A leucine juts from the start of a helix on the small, regulatory subunit of acetolactate synthase from Bacteroidota, right beside the exposed edge of a β-sheet. That helix and sheet edge formed the site for an 81-residue minibinder. The structures and binding effects described here were all inferred by computation, and none was observed in an experiment.

Target sequence: MKEKRFKLSVFTENMPGMLSRITIIFTRRKINIESLNVSESEVKGISRFKIVVHTSEEQIIKITKQLEKQVDVLKANYYSESDMLLQGLEGTKFSKNTIN

Starting binder sequence: GPPLPTTVTIEVDKDHGKVEATGPGIEVEVDKNHVHVTIDDDRTIDITFDDDGNIYVTVVEDGEKAKFKVKSLTFDFPFPQ

The two are predicted to dock like this:
């Protein structure tokens, strides 16, 4: 499997345990997180996670689906390194990636 | 008045380290290569550093534990009460 660099943008309600619940999805799959940024979004009470990982596209699709199934996760999108210039991760509502 | 919110800012990469914490229920211990944050006695963030710029993070919240390694870490948000 060829690994690529992906960025994920995840919006969550600001609830106890979200940091652990989000990060454990990666660690249980033994996927190293290159970069983790967690901040308040433009909407009060909603947090934004920006996560950079190196993994296969097959894995990032599974991870994104798992994230969207979490109760307090409102939205999860991923972008490959080449796609970041076209779609942005700074909380825009536009998303390129469809999970089938 | 209402209690002050608990706010944590942790920004770490190979060039910069910053830890700021304010509000009730937070304790921060900082040593040469180690940052330990406790929030309300039941949530912890433990951060250690190596010479290669790796940041090792252990988070315990809500009965869950996650351990991971990053090159860059930013937390900048009010923790839920």
């Amino acid at each position: 499997m060829k690994e690529k660099r992906f960025k994920l943008s995840v919006f969550t309600e600001n609830m106890p345990g979200m940091l652990s619940r989000i990060t454990i999805i990666f660690t249980r799959r033994k996927i190293n997180i290159e970069s983790l940024n967690v901040s308040e979004s433009e909407v009060k009470g909603i947090s934004r996670f920006k996560i950079v990982v190196h993994t296969s596209e097959e894995q990032i699709i599974k991870i994104t689906k798992q994230l969207e199934k979490q109760v307090d996760v409102l939205k999860a999108n991923y972008y490959s390194e080449s796609d970041m210039l076209l779609q942005g991760l700074e909380g825009t509502k536009f998303s390129k990636n469809t999970i089938n | 008045g209402p209690p002050l919110p608990t706010t944590v800012t942790i920004e770490v990469d190979k060039d910069h380290g910053k830890v700021e914490a304010t509000g009730p229920g937070i304790e921060v211990e900082v040593d040469k290569n180690h940052v330990h944050v406790t929030i309300d006695d039941d949530r912890t963030i433990d951060i250690t550093f190596d010479d290669d710029g790796n940041i090792y993070v252990t988070v315990v919240e809500d009965g869950e534990k996650a351990k991971f390694k990053v090159k860059s870490l930013t937390f900048d948000f009010p923790f839920p009460q």

The leucine was the target's L19. In the starting model, binder residues K71, S72, T74 and D76 ran along the sheet edge, forming backbone hydrogen bonds with the target's E34, L36 and V38. The binder's V59 and F75 lay against L19, its F68 fitted among the target's T23, T27, I33 and L36, and its tail rested on the target's N14 to P16 loop. Each design was made from the running best and compared with it.

The first design carried F75I and was predicted to bind better. In the binder's edge strand, the phenylalanine had touched the target's L19, L36 and V38, whereas isoleucine touched only V38. The contacts alone do not explain the gain, but β-branched side chains favor strands, so isoleucine may have steadied the pairing. F75I was carried forward.

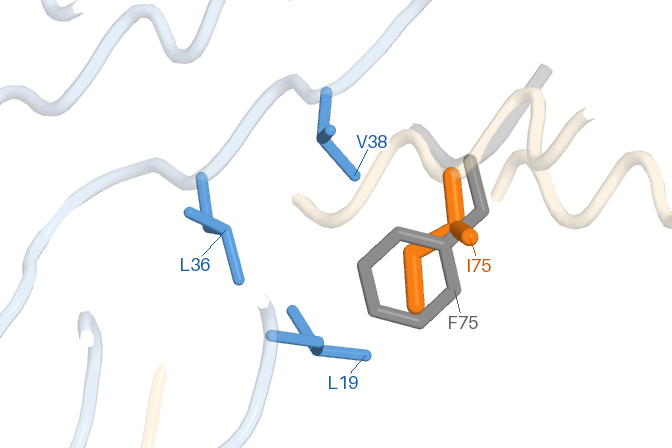
F75I beside the target's L19, L36 and V38, with the old side chain in gray, the new one in orange and target residues in blue. These views use one predicted model apiece and draw its polar contacts as dashes; the discussion ignores those that don't recur across predictions.

K67S left predicted affinity about the same. Lysine and serine alike only grazed the target's T27 from this strand position, so removing the long, charged side chain changed little at the interface.

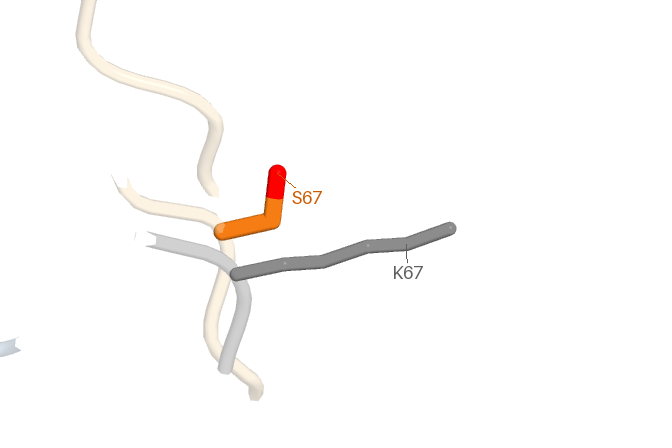
K67S, with no target residue near enough to be drawn.

With F79L, in the binder's tail, the design ranked worse. Both residues made only glancing contact with the target's N14, which leaves the loss unexplained. Phenylalanine stayed.

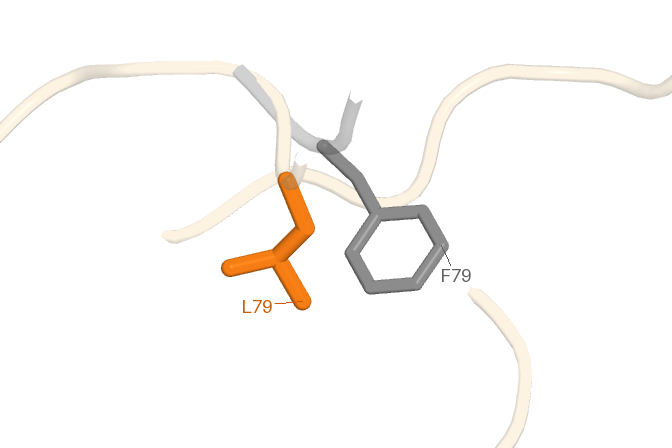
F79L, with no target residue within drawing range.

S72A was predicted to impair binding. Serine had formed backbone hydrogen bonds with the target's E34 and L36, and alanine kept only the one to L36. Since these bonds belong to the main chain, the effect was presumably indirect, perhaps reflecting alanine's weak preference for strands.

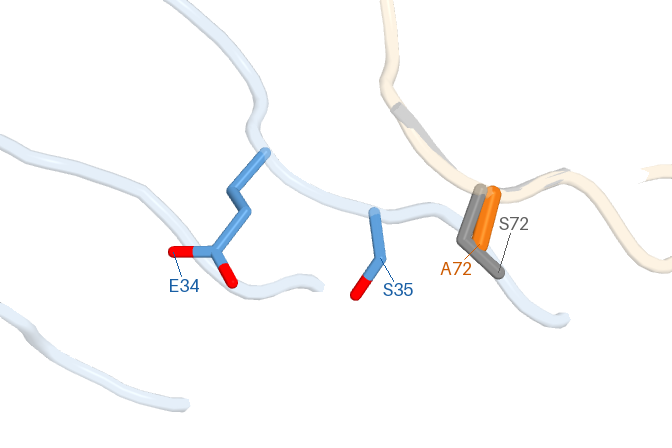
S72A next to the target's E34 and S35.

The next design combined E64R and A66P, and its predicted affinity was higher. Both lay in a binder loop facing the target's helix. The glutamate had formed a salt bridge with the target's R28; arginine gave this up and lay along S20, R21 and I24, despite the like charge of R21. Alanine had touched the target's I24, while proline reached S20 and T23 too, and the binder's E61 gained a hydrogen bond to S20. Broader coverage of the helix and a stiffer loop may have outweighed the poorer charge pairing, though neither substitution can be credited alone. Both joined the running best.

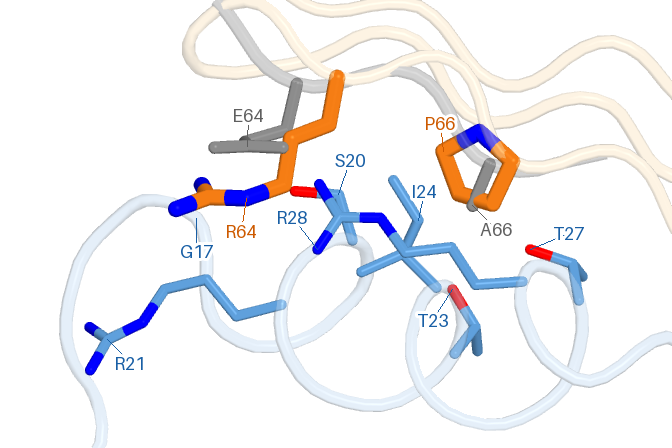
E64R and A66P with target residues including S20, R21, T23, I24, T27 and R28.

S72D was predicted to bind far more weakly. Serine had rested on the target's S35 and hydrogen-bonded through its backbone to L36. With aspartate the binder shifted, so that position 72 met the target's S39 instead and the binder's I75 came away from V38. Aspartate is a poor strand former, and its charge may also have been unwelcome near the target's E34.

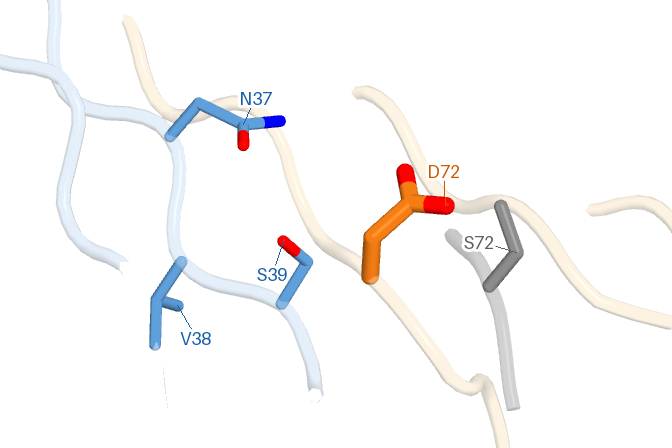
S72D near the target's N37, V38 and S39, with the old binder laid onto the new pose.

Further along the edge strand, D76M ranked about level with the running best. Methionine preserved the backbone hydrogen bond to the target's V38 and added contact with S39, but brushing that small polar residue apparently offered little. Aspartate was retained.

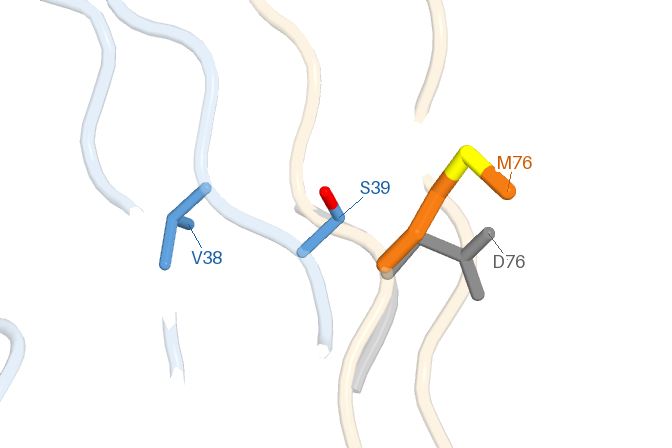
D76M alongside the target's V38 and S39.

F77M was predicted to improve binding greatly. Phenylalanine had rested on the target's V38, and methionine reached both V38 and L19. Elsewhere, the binder's I75 gained contact with the target's L19, P66 with T27 and V70 with S35, although the binder's P78 lost its backbone hydrogen bond to N14. A flexible hydrophobic chain probably fitted between helix and sheet more easily than a rigid ring, letting the whole binder settle closer. This design became the running best.

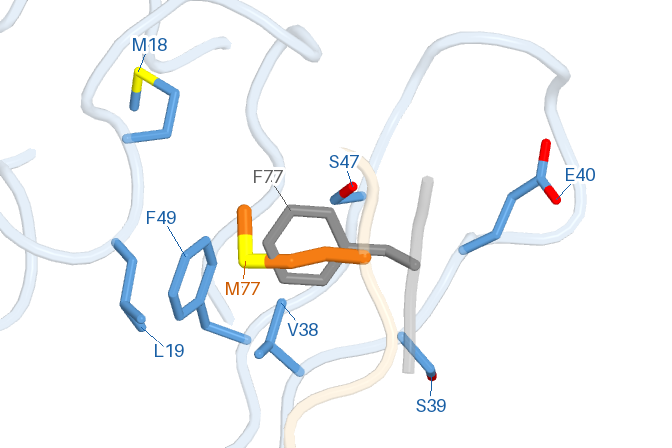
F77M among the target's M18, L19, V38, S39, E40, S47 and F49.

The design with S72P ranked far worse. Serine had supplied a backbone hydrogen bond to the target's L36, but the proline variant could not be placed on the target with confidence, so its contacts are unknown. Proline lacks an amide hydrogen and restricts the backbone, either of which could disrupt strand pairing.

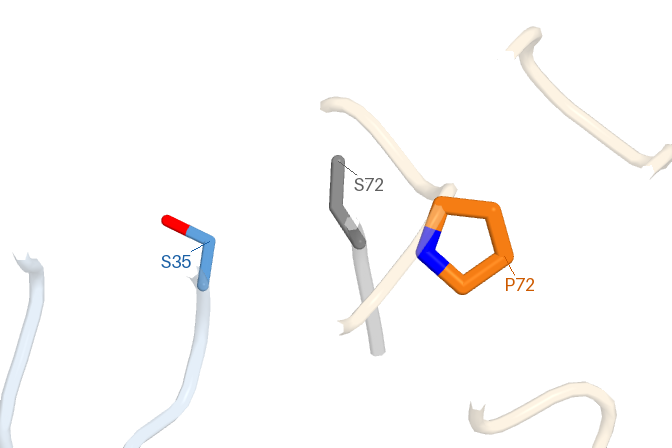
S72P near the target's S35, with the variant laid onto the earlier design's pose.

Together, K69S and D76N lowered predicted affinity. The binder's K69 had skimmed the target's N32 and I33, and serine skimmed only I33. Asparagine at 76 kept the backbone bond to the target's V38 and added one to E40, but left S39. The binder's E61 gained a backbone hydrogen bond to the target's S20, while P78 and P80 engaged N14. Meanwhile the binder's I75 and M77 both lost L19, and V70 lost S35. The added polar contacts seemingly did not repay the lost packing, and neither substitution was kept.

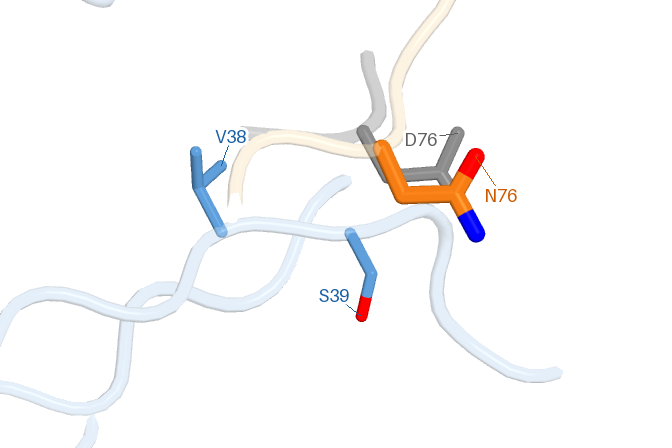
The D76N substitution of this pair, beside the target's V38 and S39.

D76N on its own made no appreciable difference to predicted binding. Like aspartate, asparagine bonded to the backbone of the target's V38 and touched S39. The charge therefore seemed dispensable, and the preceding loss probably came from K69S or from the combination.

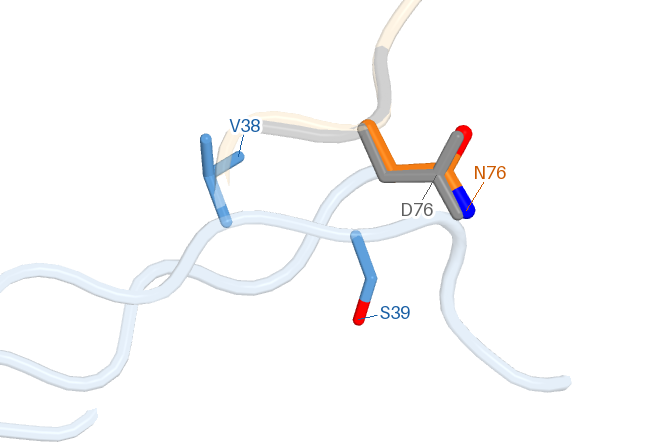
D76N with the target's V38 and S39.

S72K was predicted to bind about as well as the running best. Lysine maintained the backbone bond to the target's L36, although the binder's I75 slipped off L19. Serine's hydroxyl was evidently not essential, and lysine may suit this strand better than alanine, aspartate or proline. Serine remained in place.

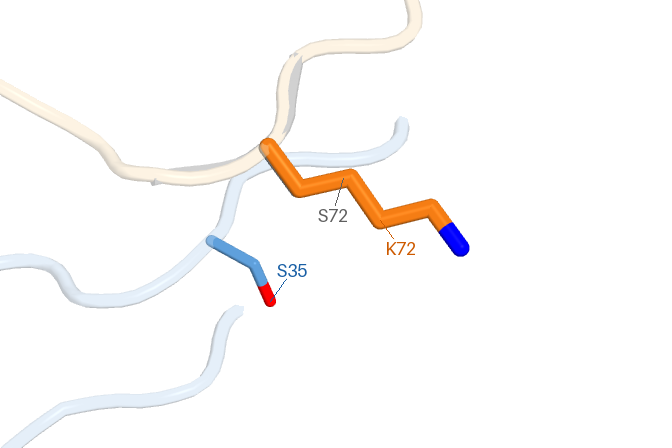
S72K beside the target's S35.

Predicted affinity held steady with I47V. Neither residue made lasting contact with the target from this binder strand, and the accompanying loss of contact between the binder's V70 and the target's S35 had no evident cost.

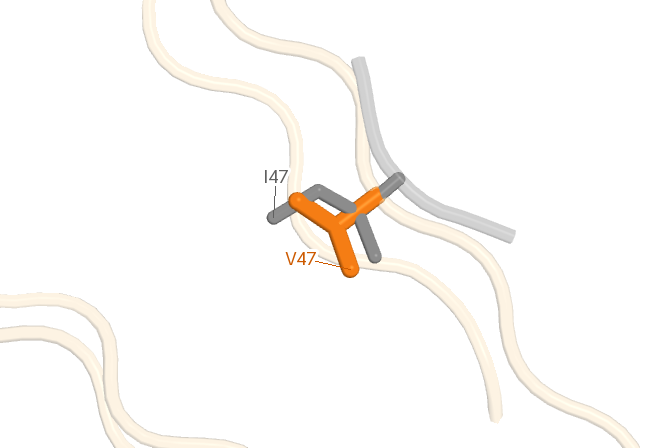
I47V, with no target residue close enough to appear.

R64F ranked worse. Arginine had covered the target's S20, R21 and I24, while phenylalanine kept only R21 and I24. The binder's D76 gained a backbone bond to the target's E40, M77 reached S39 and P78 bonded to N14, but P66 lost T27, V70 lost S35 and I75 lost L19. Removing the like-charge pairing thus brought no net benefit, perhaps because a long, flexible side chain follows this partly polar helix surface better than a ring. Arginine stayed.

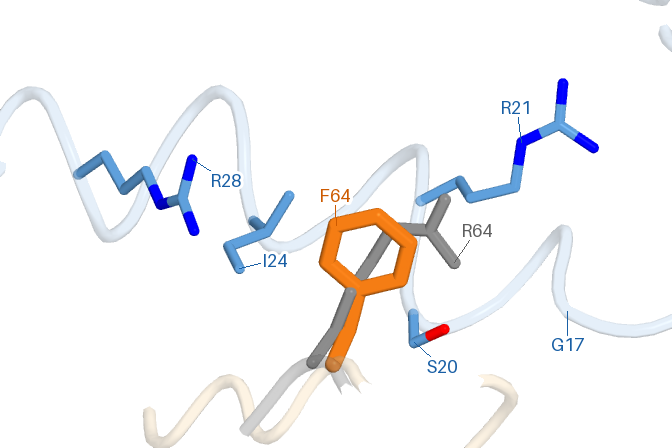
R64F facing the target's G17, S20, R21, I24 and R28.

K67S, tried again on the newer running best, once more had a neutral predicted effect. As before, either side chain at this binder position made only marginal contact with the target's T27.

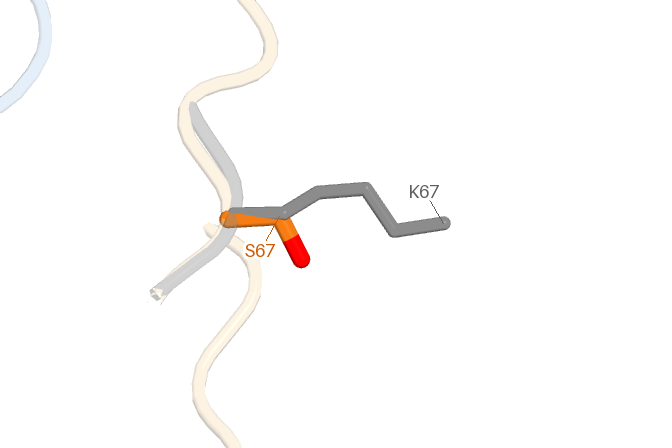
K67S, without any target residue near enough to show.

The K65M design ranked much like the running best. Although it belonged to the binder loop over the helix, position 65 scarcely reached the target's I24 with either residue, so methionine had little hydrophobic surface to cover.

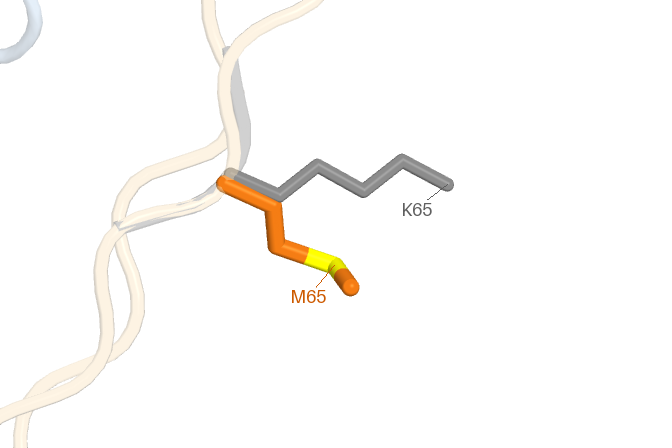
K65M, with no target residue in drawing range.

Pairing G17F with D76N left predicted binding essentially unchanged. The binder's position 17, in a strand, had no sustained target contact as glycine or phenylalanine. Asparagine at 76 again preserved the contacts with the target's V38 and S39, while the binder's I75 lost L19 without a clear penalty.

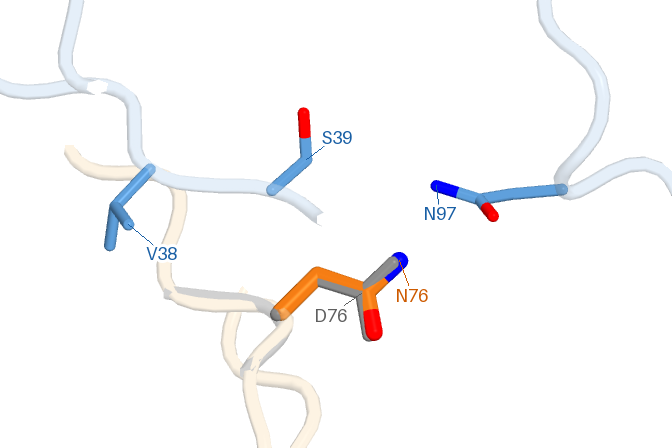
The D76N substitution of this design, with the target's V38, S39 and N97.

D62E was predicted neither to improve nor to impair binding. In the binder's loop, aspartate had hovered at the edge of the target's P16 and G17, and the longer glutamate settled on P16. This peripheral contact apparently added little, and it was not carried forward.

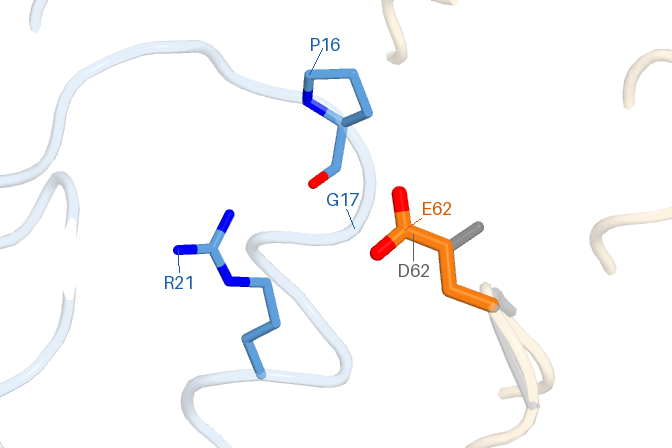
D62E near the target's P16, G17 and R21.

With D76E, predicted affinity was lower. Glutamate kept the backbone bond to the target's V38 and added one to E40, but gave up S39. The binder's P80 gained contact with the target's N14, while I75 and M77 both left L19 and V70 left S35. Since methionine and asparagine were tolerated here, neither length nor charge alone explains the result. As with K69S plus D76N, the strand pairing seemed to extend at the expense of hydrophobic packing.

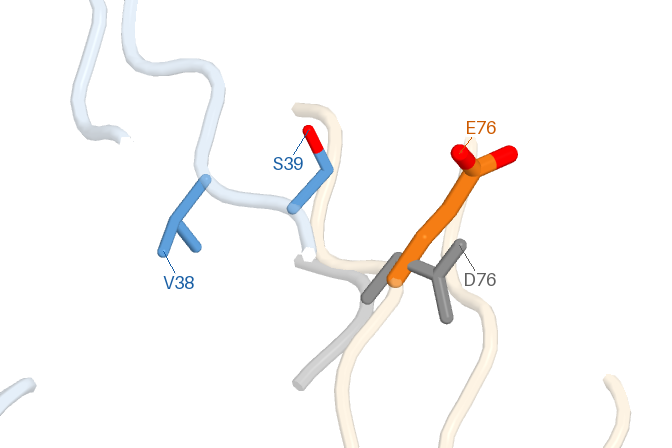
D76E next to the target's V38 and S39.

The best design overall carried E64R, A66P, F75I and F77M. It was predicted to bind far more tightly than the starting binder, and its interface was modelled with confidence.

Final binder sequence: GPPLPTTVTIEVDKDHGKVEATGPGIEVEVDKNHVHVTIDDDRTIDITFDDDGNIYVTVVEDGRKPKFKVKSLTIDMPFPQ

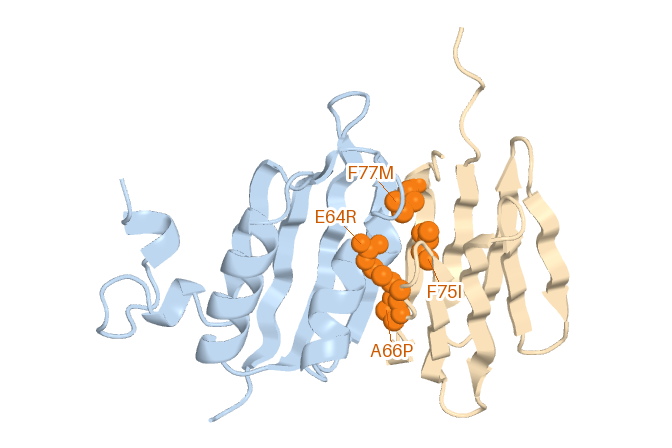
The whole final complex, with the target in pale blue, the binder in pale orange and the side chains that differ from the start as orange spheres.

For this target, the predictions favor a binder that pairs a strand with E34, L36 and V38 while enclosing L19 in hydrophobic side chains. Binder positions 71, 72, 74 and 76 supplied the backbone bonds. Position 72 accepted serine or lysine, but alanine was unfavorable, and aspartate and proline much more so. Position 76 accepted aspartate, asparagine or methionine, though not glutamate. At 75 and 77, isoleucine and methionine were preferred to phenylalanine, and they surrounded the target's L19 together with the binder's I45, V59 and F79. Leucine was a poorer choice at 79.

Along the target's helix, the predictions favor the binder's R64 and P66 as a pair, spanning S20 to T27, with E61 hydrogen-bonding to S20 and F68 lodged between helix and sheet. They argue against phenylalanine at 64, and show little to gain from the substitutions tried at binder positions 17, 47, 62, 65 and 67. They also discourage trading packing for extra hydrogen bonds: every design that added a backbone bond to the target's E40 also lost contact around L19 and was predicted to bind worse.